Nanobody variants against a Cheoctovirus TUDOR domain protein

The target is the hypervirulence associated protein TUDOR domain-containing protein from Cheoctovirus.

Target sequence: MSKFKVGDTVIVEASYNESRWGGRKSWEDKVARVGRKYLYLHGDGRKAFDVETGVQKTEYSGSARTVWTPEDWRASQHRKAVAEAIP

Starting nanobody, numbered sequentially like the target: QVQLVESGGGLVQAGDSLRLSCAASGRSFSDLILGWFRQAPGKERERVASIFPGDGSTDYADSVKGRFTISRDNAKRTLYLQMNTLKPEDTAVYYCAALLDRYTEYWGQGTQVTVSS

The predicted pose of the binder on its target:
């Protein structure tokens, strides 16, 4: 059921808080470990991401990053592009 | 529960350099998103530079790119702004700021920087 497997290349989307202070919007990382509920990345192995939603577990609102498969990332970006083009 | 105190402001001439410091007290300095903002008379406050936890990536407003450098020292719990090639347009009150979450920002009281021509 998990979209994510150890060794997968994924796209990390910056958190709301990072974005509103000019942070890097997205970057590549690799899946380091996949558990029952959470996965972890090589870039910072302390951050846990929900295996179903890709959303980072955090206690601070606006601080969650999101992990995407490359396919889902491209689909998400296409949806944004179509929405912005609508007059 | 984070307190921020700026220092290093003053009156300088165009072309001079100045280094601002921001001492932080309280929790979790290394995990904070940190930034410098400024507000000139009659203008809205604008973001000047940001530094992010983890990889220490940075971002700058276009007006200061190449002239200003943000940095932090986690051991000293201090944020810096090195300002080179100062221009009269850089005259403003400079604020150190920290972002904890969507609703919680911490701000210093500001330090005046005045650049005369």
């Amino acid at each position: 059921m998990s979209k994510f497997k150890v060794g997968d290349t994924v796209i990390v989307e910056a958190s709301y808080n990072e974005s509103r202070w000019g942070g890097r919007k997205s970057w590549e990382d690799k899946v380091a470990r996949v558990g029952r509920k959470y996965l972890y990345l090589h870039g910072d192995g302390r951050k846990a991401f929900d295996v179903e939603t890709g959303v980072q577990k955090t206690e601070y609102s606006g601080s969650a990053r999101t992990v995407w498969t490359p396919e889902d990332w491209r689909a998400s970006q296409h949806r944004k592009a179509v929405a912005e083009a609508i007059p | 529960q984070v307190q921020l105190v700026e220092s290093g402001g003053g009156l300088v001439q165009a072309g001079d350099s100045l280094r601002l410091s921001c001492a932080a007290s309280g929790r979790s300095f290394s995990d904070l998103i940190l930034g410098w903002f400024r507000q000139a008379p009659g203008k809205e406050r604008e973001r000047v530079a940001s530094i992010f936890p983890g990889d220490g990536s940075t971002d700058y407003a276009d007006s200061v790119k190449g002239r200003f450098t943000i940095s932090r020292d986690n051991a000293k719990r201090t944020l810096y702004l090195q300002m080179n090639t100062l221009k009269p347009e850089d005259t403003a009150v400079y604020y150190c700021a920290a972002l904890l979450d969507r609703y919680t920002e911490y701000w210093g009281q500001g330090t005046q920087v005045t650049v005369s021509s």

All structures and effects on binding here are computed, not measured.

1. Predicted affinity for the target after L99W and R102V: reduced, so the starting design remains the reference. In its CDR3, L99 rests against target N17, R20 and W21, while R102 lies along target Y16, S61 and G62 and hydrogen-bonds to S61 through its backbone. The variant cannot be placed reliably on the target. Tryptophan may crowd its site, or valine may be too short to replace arginine.

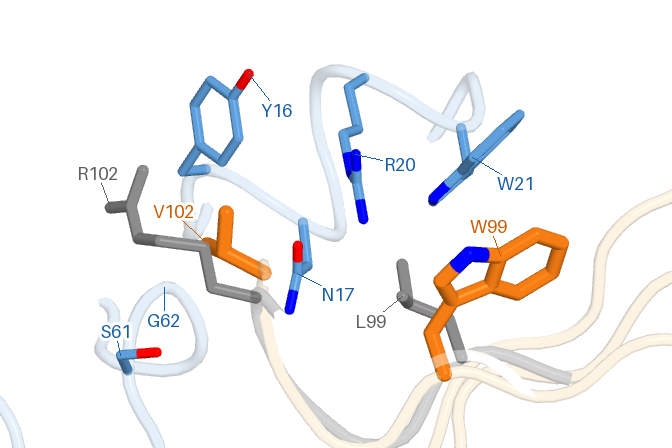
Binder swaps L99W and R102V (old side chains gray, new ones orange) with target Y16, N17, R20, W21, S61 and G62 (blue). The close-ups each come from a single predicted structure, whose polar contacts are dashed; the description keeps to bonds found in a majority of the models.

2. In our computational screen, S30D, L34M and P53S together are predicted to strengthen binding, and this variant becomes the reference. In CDR1, position 30 has no lasting target contact before or after, and position 34 still only grazes target W21. In CDR2, the new S53 just reaches target R65. These contacts do not explain the gain.

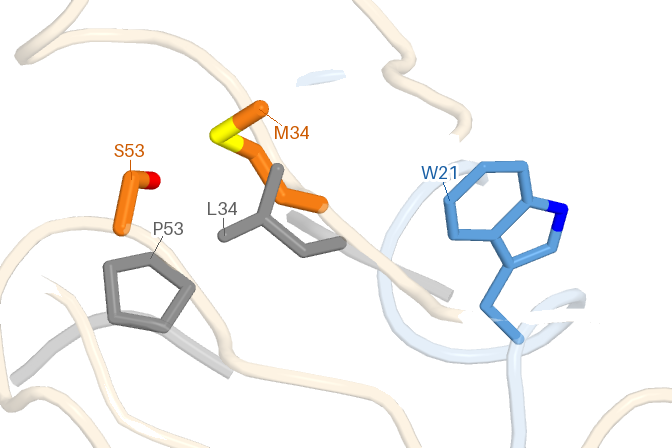
Binder swaps P53S and L34M with target W21.

3. If D55I and L99P were made, binding would probably improve, and both swaps join the reference. CDR2 position 55 gives up its salt bridges to target R24 and R65. P99 keeps leucine's contact with target N17 and W21 but not R20, and binder D31 and D101 let go of target Y60. Losses alone cannot account for an improvement, but proline may help by stiffening CDR3 in a suitable shape.

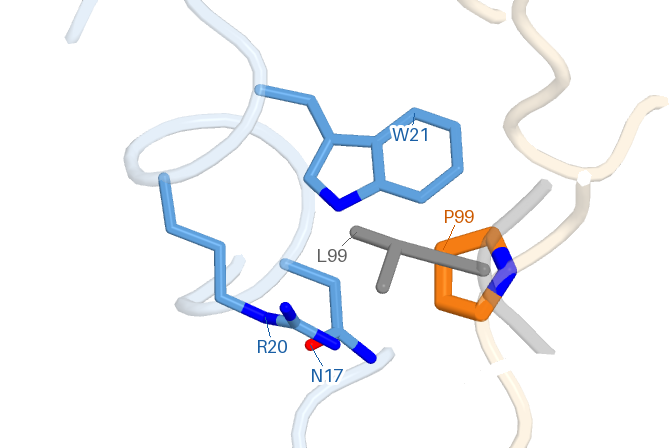
Binder swap L99P with target N17, R20 and W21.

4. S50Y, R102Y and Y103R in the binder are expected to lower affinity sharply. In the reference, S50 in CDR2 hydrogen-bonds to the backbone of target W21, R102 meets target Y16, R20, S61 and G62, and Y103 only brushes target R20. No dependable complex emerges for the variant. A tyrosine ring may not fit where the small serine sits, though the CDR3 swaps could also contribute.

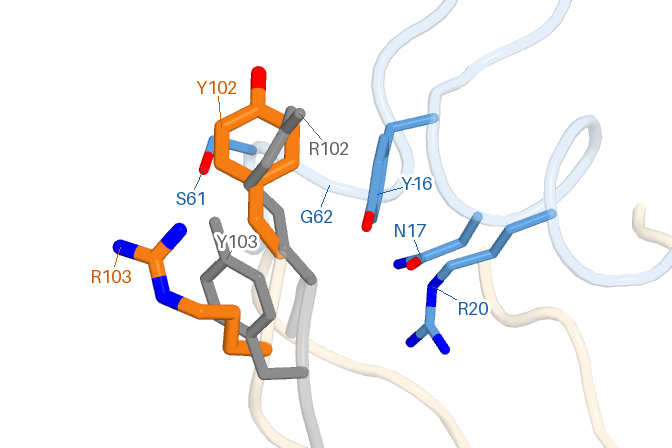
Binder swaps R102Y and Y103R with target Y16, R20, S61 and G62.

5. Modelled affinity after R27W and D101S: about unchanged, and the reference stays. In CDR1, tryptophan preserves arginine's packing against target Y60 but drops the hydrogen bond. In CDR3, S101 keeps the backbone hydrogen bond to target R20 and adds one to N17, while binder R102 stops packing against target S61. The gains and losses may cancel.

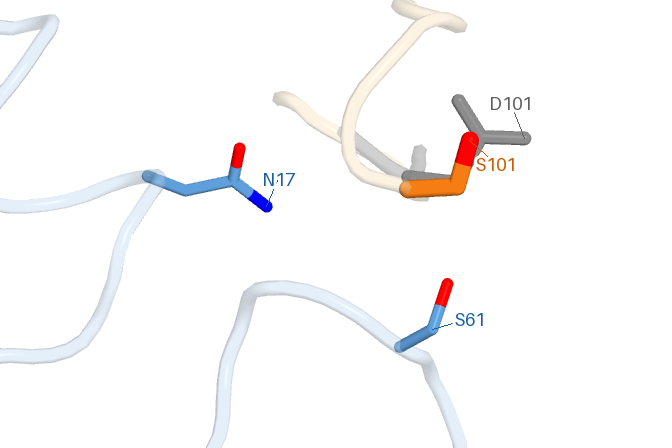
Binder swap D101S with target N17 and S61.

6. The screen predicts that G35E and S50N weaken binding. Where glycine hardly reached target W21, E35 in CDR1 packs and hydrogen-bonds with it and forms a salt bridge to target R20. N50 touches W21 but loses serine's bond to its backbone. The binder shifts, finding contacts with target W27 and G62 while its I33 and F52 come off W21. Added polar contacts apparently do not repay the disturbed packing around this tryptophan.

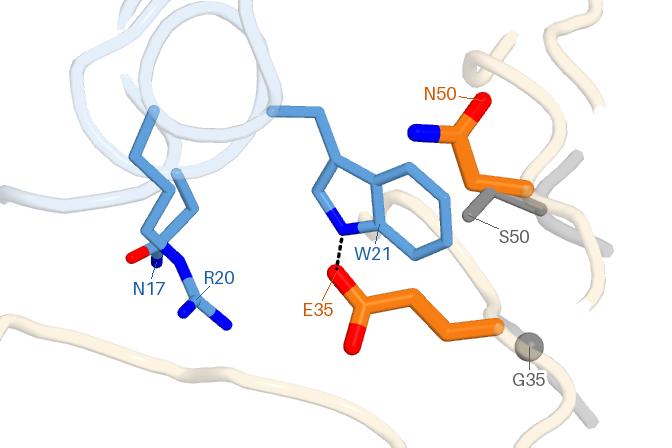
Binder swaps G35E and S50N with target N17, R20 and W21.

7. With F52L and P99F, binding would probably be severely compromised. The reference's F52, in CDR2, spreads over target E18, W21, G22 and G23, and P99 fits against target N17 and W21. The variant's placement is too uncertain to read. Leucine may lack the flat face that suits a glycine-rich surface, and phenylalanine may overfill position 99.

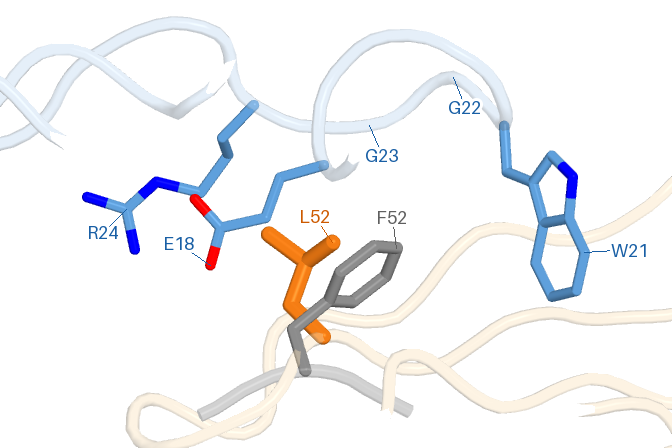
Binder swap F52L with target E18, W21, G22 and G23.

8. I33T and R102I are expected to lower affinity for the target. In CDR1, threonine gains a hydrogen bond to target E18 but gives up isoleucine's packing against N17 and W21. I102 still meets target Y16 and S61, loses G62, and trades a backbone bond to R20 for one to N17. Thinner hydrophobic cover on W21 is a plausible cost, although neither swap is tested alone.

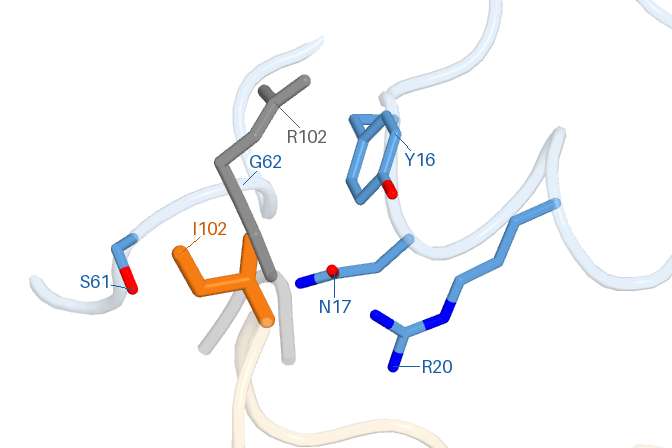
Binder swap R102I with target Y16, N17, R20, S61 and G62.

9. Computed affinity after D30W and T104N: greatly improved, and the reference takes both swaps. D30 only skimmed target K47, whereas W30 lies against R46 and K47, whose long, positively charged side chains suit an aromatic face. Binder R27 and S28 gain backbone hydrogen bonds to target Y60, with S28 also packing there, while R102 releases target S61 and G62. CDR3 position 104 remains at the edge of target R20, so the contacts point to CDR1 without excluding a role for T104N.

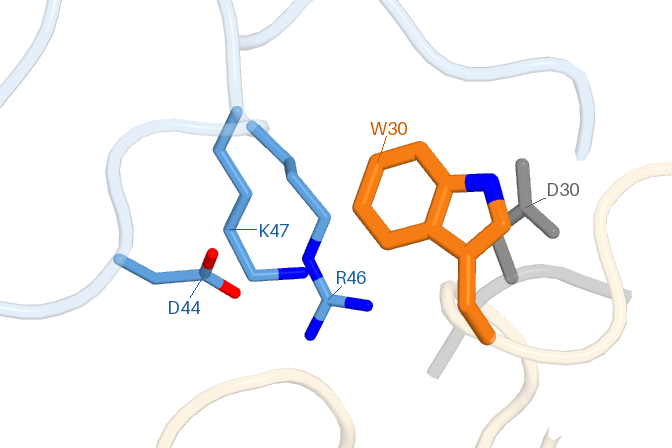
Binder swap D30W with target D44, R46 and K47.

10. In the screen, W30D, G56S and R102H are predicted to weaken binding greatly. D30 replaces tryptophan's packing with a salt bridge to target R46. S56 in CDR2 reaches target W27 and the R24 backbone, and H102 hydrogen-bonds to target S61 and G62 instead of R20. Binder R27 and S28 lose their backbone bonds to target Y60, suggesting that the CDR1 arrangement is worth more than these new polar contacts.

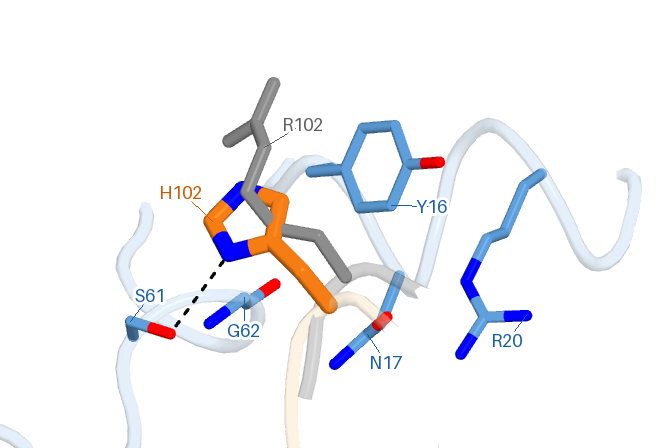
Binder swap R102H with target Y16, R20, S61 and G62.

11. If S28T and R102H were made, binding would probably suffer badly. T28 still hydrogen-bonds to target Y60 but lacks serine's backbone bond and packing there, as well as its bond to target E59. H102 gains target S61 and G62 and loses R20. Binder R27, W30 and D31 also lose contacts with target Y60, K47 and Q56, respectively, so much of CDR1 appears to loosen.

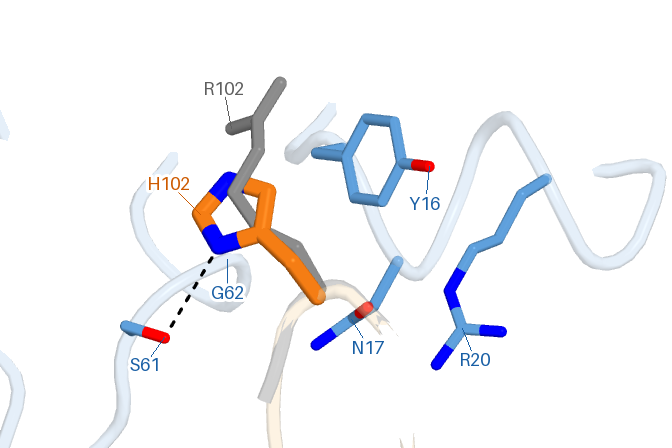
Binder swap R102H with target Y16, N17, R20, S61 and G62.

12. S28T and W30D in the binder are expected to reduce affinity. T28 makes no persistent target contact, and D30 exchanges packing against target R46 and K47 for a salt bridge to R46. Binder D31 also pairs with R46, abandoning target Q56 and T58, and R27 loses its backbone bond to target Y60. Matching the charge of this basic patch seems a poor substitute for the reference's CDR1 fit.

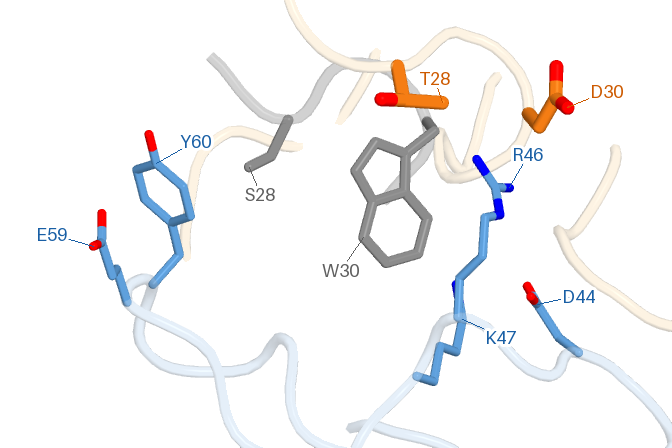
Binder swaps W30D and S28T with target R46, K47, E59 and Y60.

13. Predicted affinity after S28E and I55T: reduced. E28 loses serine's hold on target E59 and Y60, perhaps because it is longer and shares the negative charge of E59. Binder W30 slips off target K47, and D31 off target Q56. I55 was only just within reach of target G43 and T55 has no stable partner, so the main visible losses lie in CDR1.

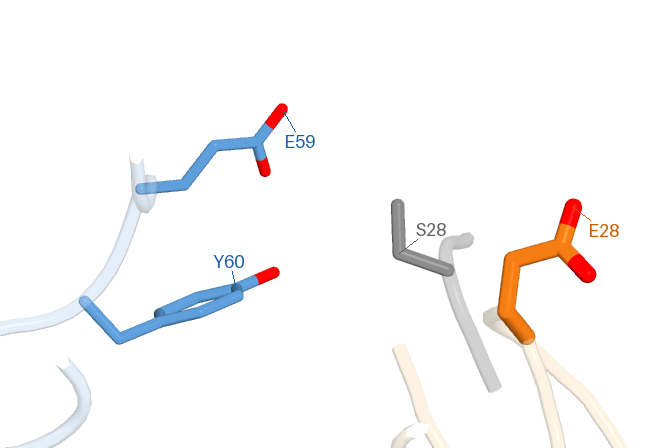
Binder swap S28E with target E59 and Y60.

14. Our screen predicts much weaker binding with D59S and P99N. Locally, little is lost: S59 in CDR2 stays against target G22 and adds a bond to its backbone, and N99 keeps proline's contact with target N17 and W21. However, target Y60 now meets binder L100 and D101 and loses its bonds to the backbone of binder R27 and S28. Removing proline may free CDR3 to compete with CDR1 for that tyrosine.

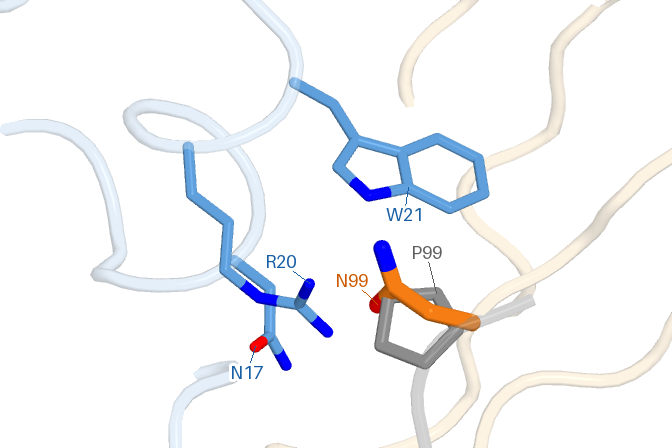
Binder swap P99N with target N17, R20 and W21.

15. Were G56S and R102H made, binding would probably be compromised. Position 56 has no regular target partner as either residue. H102 keeps target Y16 and adds G62 but loses the backbone bond to R20, while binder S28 loosens from target Y60 and D31 from target T58. Variant 10 differs only by also carrying W30D and falls further, which supports tryptophan at position 30.

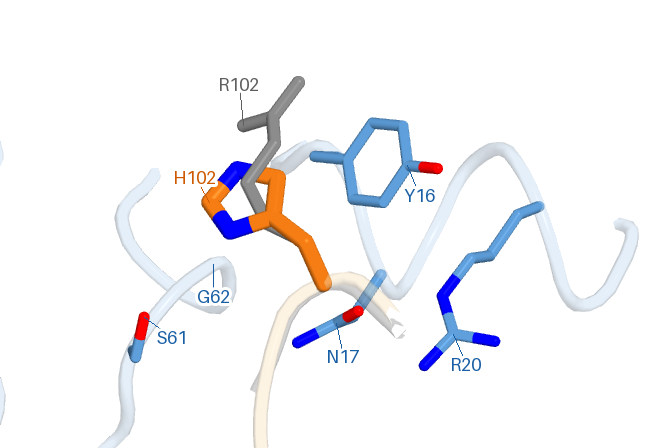
Binder swap R102H with target Y16, R20 and G62.

16. S28T, W30D and R102H together are expected to lower affinity steeply. T28 leaves target E59 and Y60, D30 scarcely reaches target R46, and binder D31 loses target Q56 and T58. H102 gives up target R20 for hydrogen bonds to S61 and G62. The drop exceeds that of variant 12, which lacks only R102H, so histidine appears costly despite its new bonds.

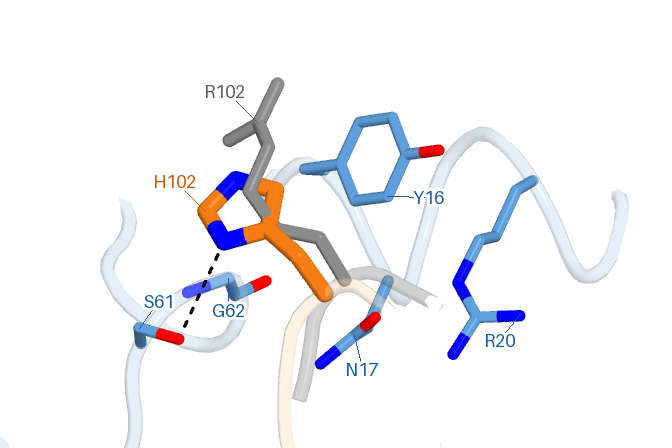
Binder swap R102H with target Y16, R20, S61 and G62.

17. Modelled affinity after S50F and F52V: greatly reduced. Both CDR2 positions press against target W21 in the reference, and the variant has no trustworthy bound structure. Phenylalanine at 50 removes a hydroxyl and adds bulk, while valine at 52 removes the ring spanning target E18, W21, G22 and G23. As in variants 4 and 7, the site seems to prefer a small residue at 50 and an aromatic one at 52.

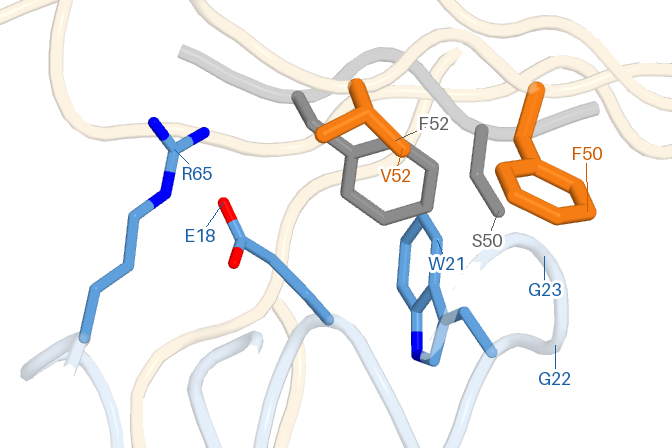
Binder swaps F52V and S50F with target E18, W21, G22 and G23.

18. In the screen, S28W and F29Y are predicted to weaken binding severely. W28 still leans on target Y60 but lacks serine's hydrogen bonds to E59 and Y60, and Y29 loses phenylalanine's marginal contact with Y60. Binder R27, W30 and D31 again lose links to target Y60, K47 and Q56. The added bulk probably keeps CDR1 from seating closely.

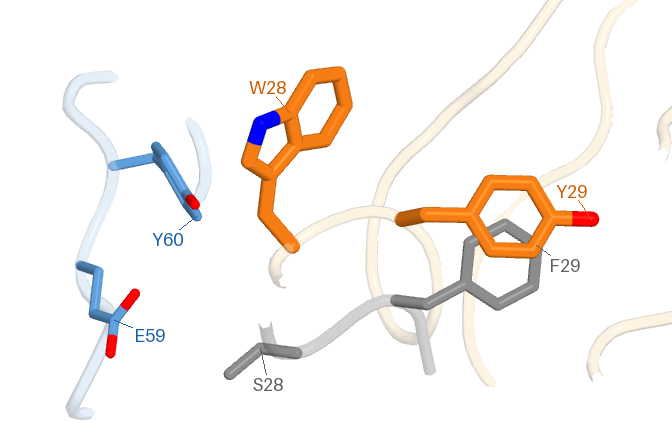
Binder swaps S28W and F29Y with target E59 and Y60.

19. If W30S, I33T and P99L were made, binding would probably be much poorer. In the reference, W30 covers target R46 and K47, I33 meets target N17, E18, W21 and S63, and P99 sits against N17 and W21. The variant yields no credible placement. Weakened packing at both the basic patch and the target helix is a possible cause, but the blame cannot be divided among the swaps.

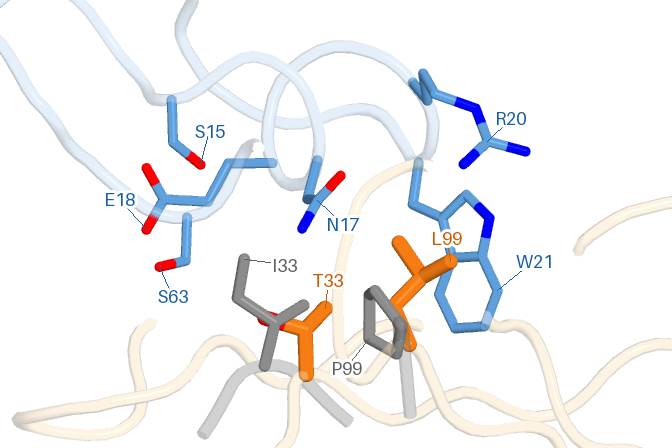
Binder swaps I33T and P99L with target N17, E18, W21 and S63.

The best design overall is variant 9, which differs from the start by S30W, L34M, P53S, D55I, L99P and T104N. It is predicted to bind far better than the starting nanobody, with moderate confidence in the modelled interface.

Final sequence: QVQLVESGGGLVQAGDSLRLSCAASGRSFWDLIMGWFRQAPGKERERVASIFSGIGSTDYADSVKGRFTISRDNAKRTLYLQMNTLKPEDTAVYYCAAPLDRYNEYWGQGTQVTVSS

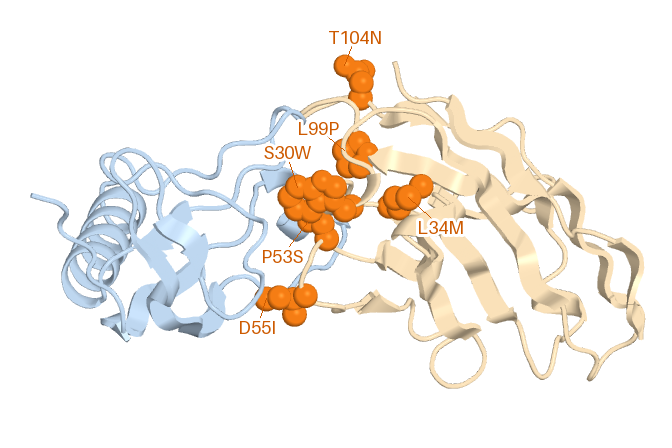
The final complex, with the target pale blue, the binder pale orange and side chains that differ from the start as orange spheres.

The predictions favor a binder that closely surrounds target W21, here with I33, F37, R47, S50, F52, P99 and E105. The preferred pattern is a hydrophobic side chain at 33, glycine at 35, a small hydrogen-bonding residue at 50, an aromatic ring at 52 and a compact, rigid proline at 99. Beside these, binder E105 forms a salt bridge with target R20, which also bonds to the backbone of binder D101 and R102. Arginine at 102, lying against target Y16, is favored over histidine.

They also favor a closely seated CDR1: tryptophan at 30 against target R46 and K47, a small serine at 28 beside target E59 and Y60, and aspartate at 31 bonding to target K47, Q56 and T58. Because the swaps come in groups, most of these preferences are inferences. The predictions argue against large aromatics at binder positions 28, 50 and 99, shrinking F52, replacing W30 with aspartate, and adding salt bridges or hydrogen bonds at the expense of the fit around target W21 and Y60.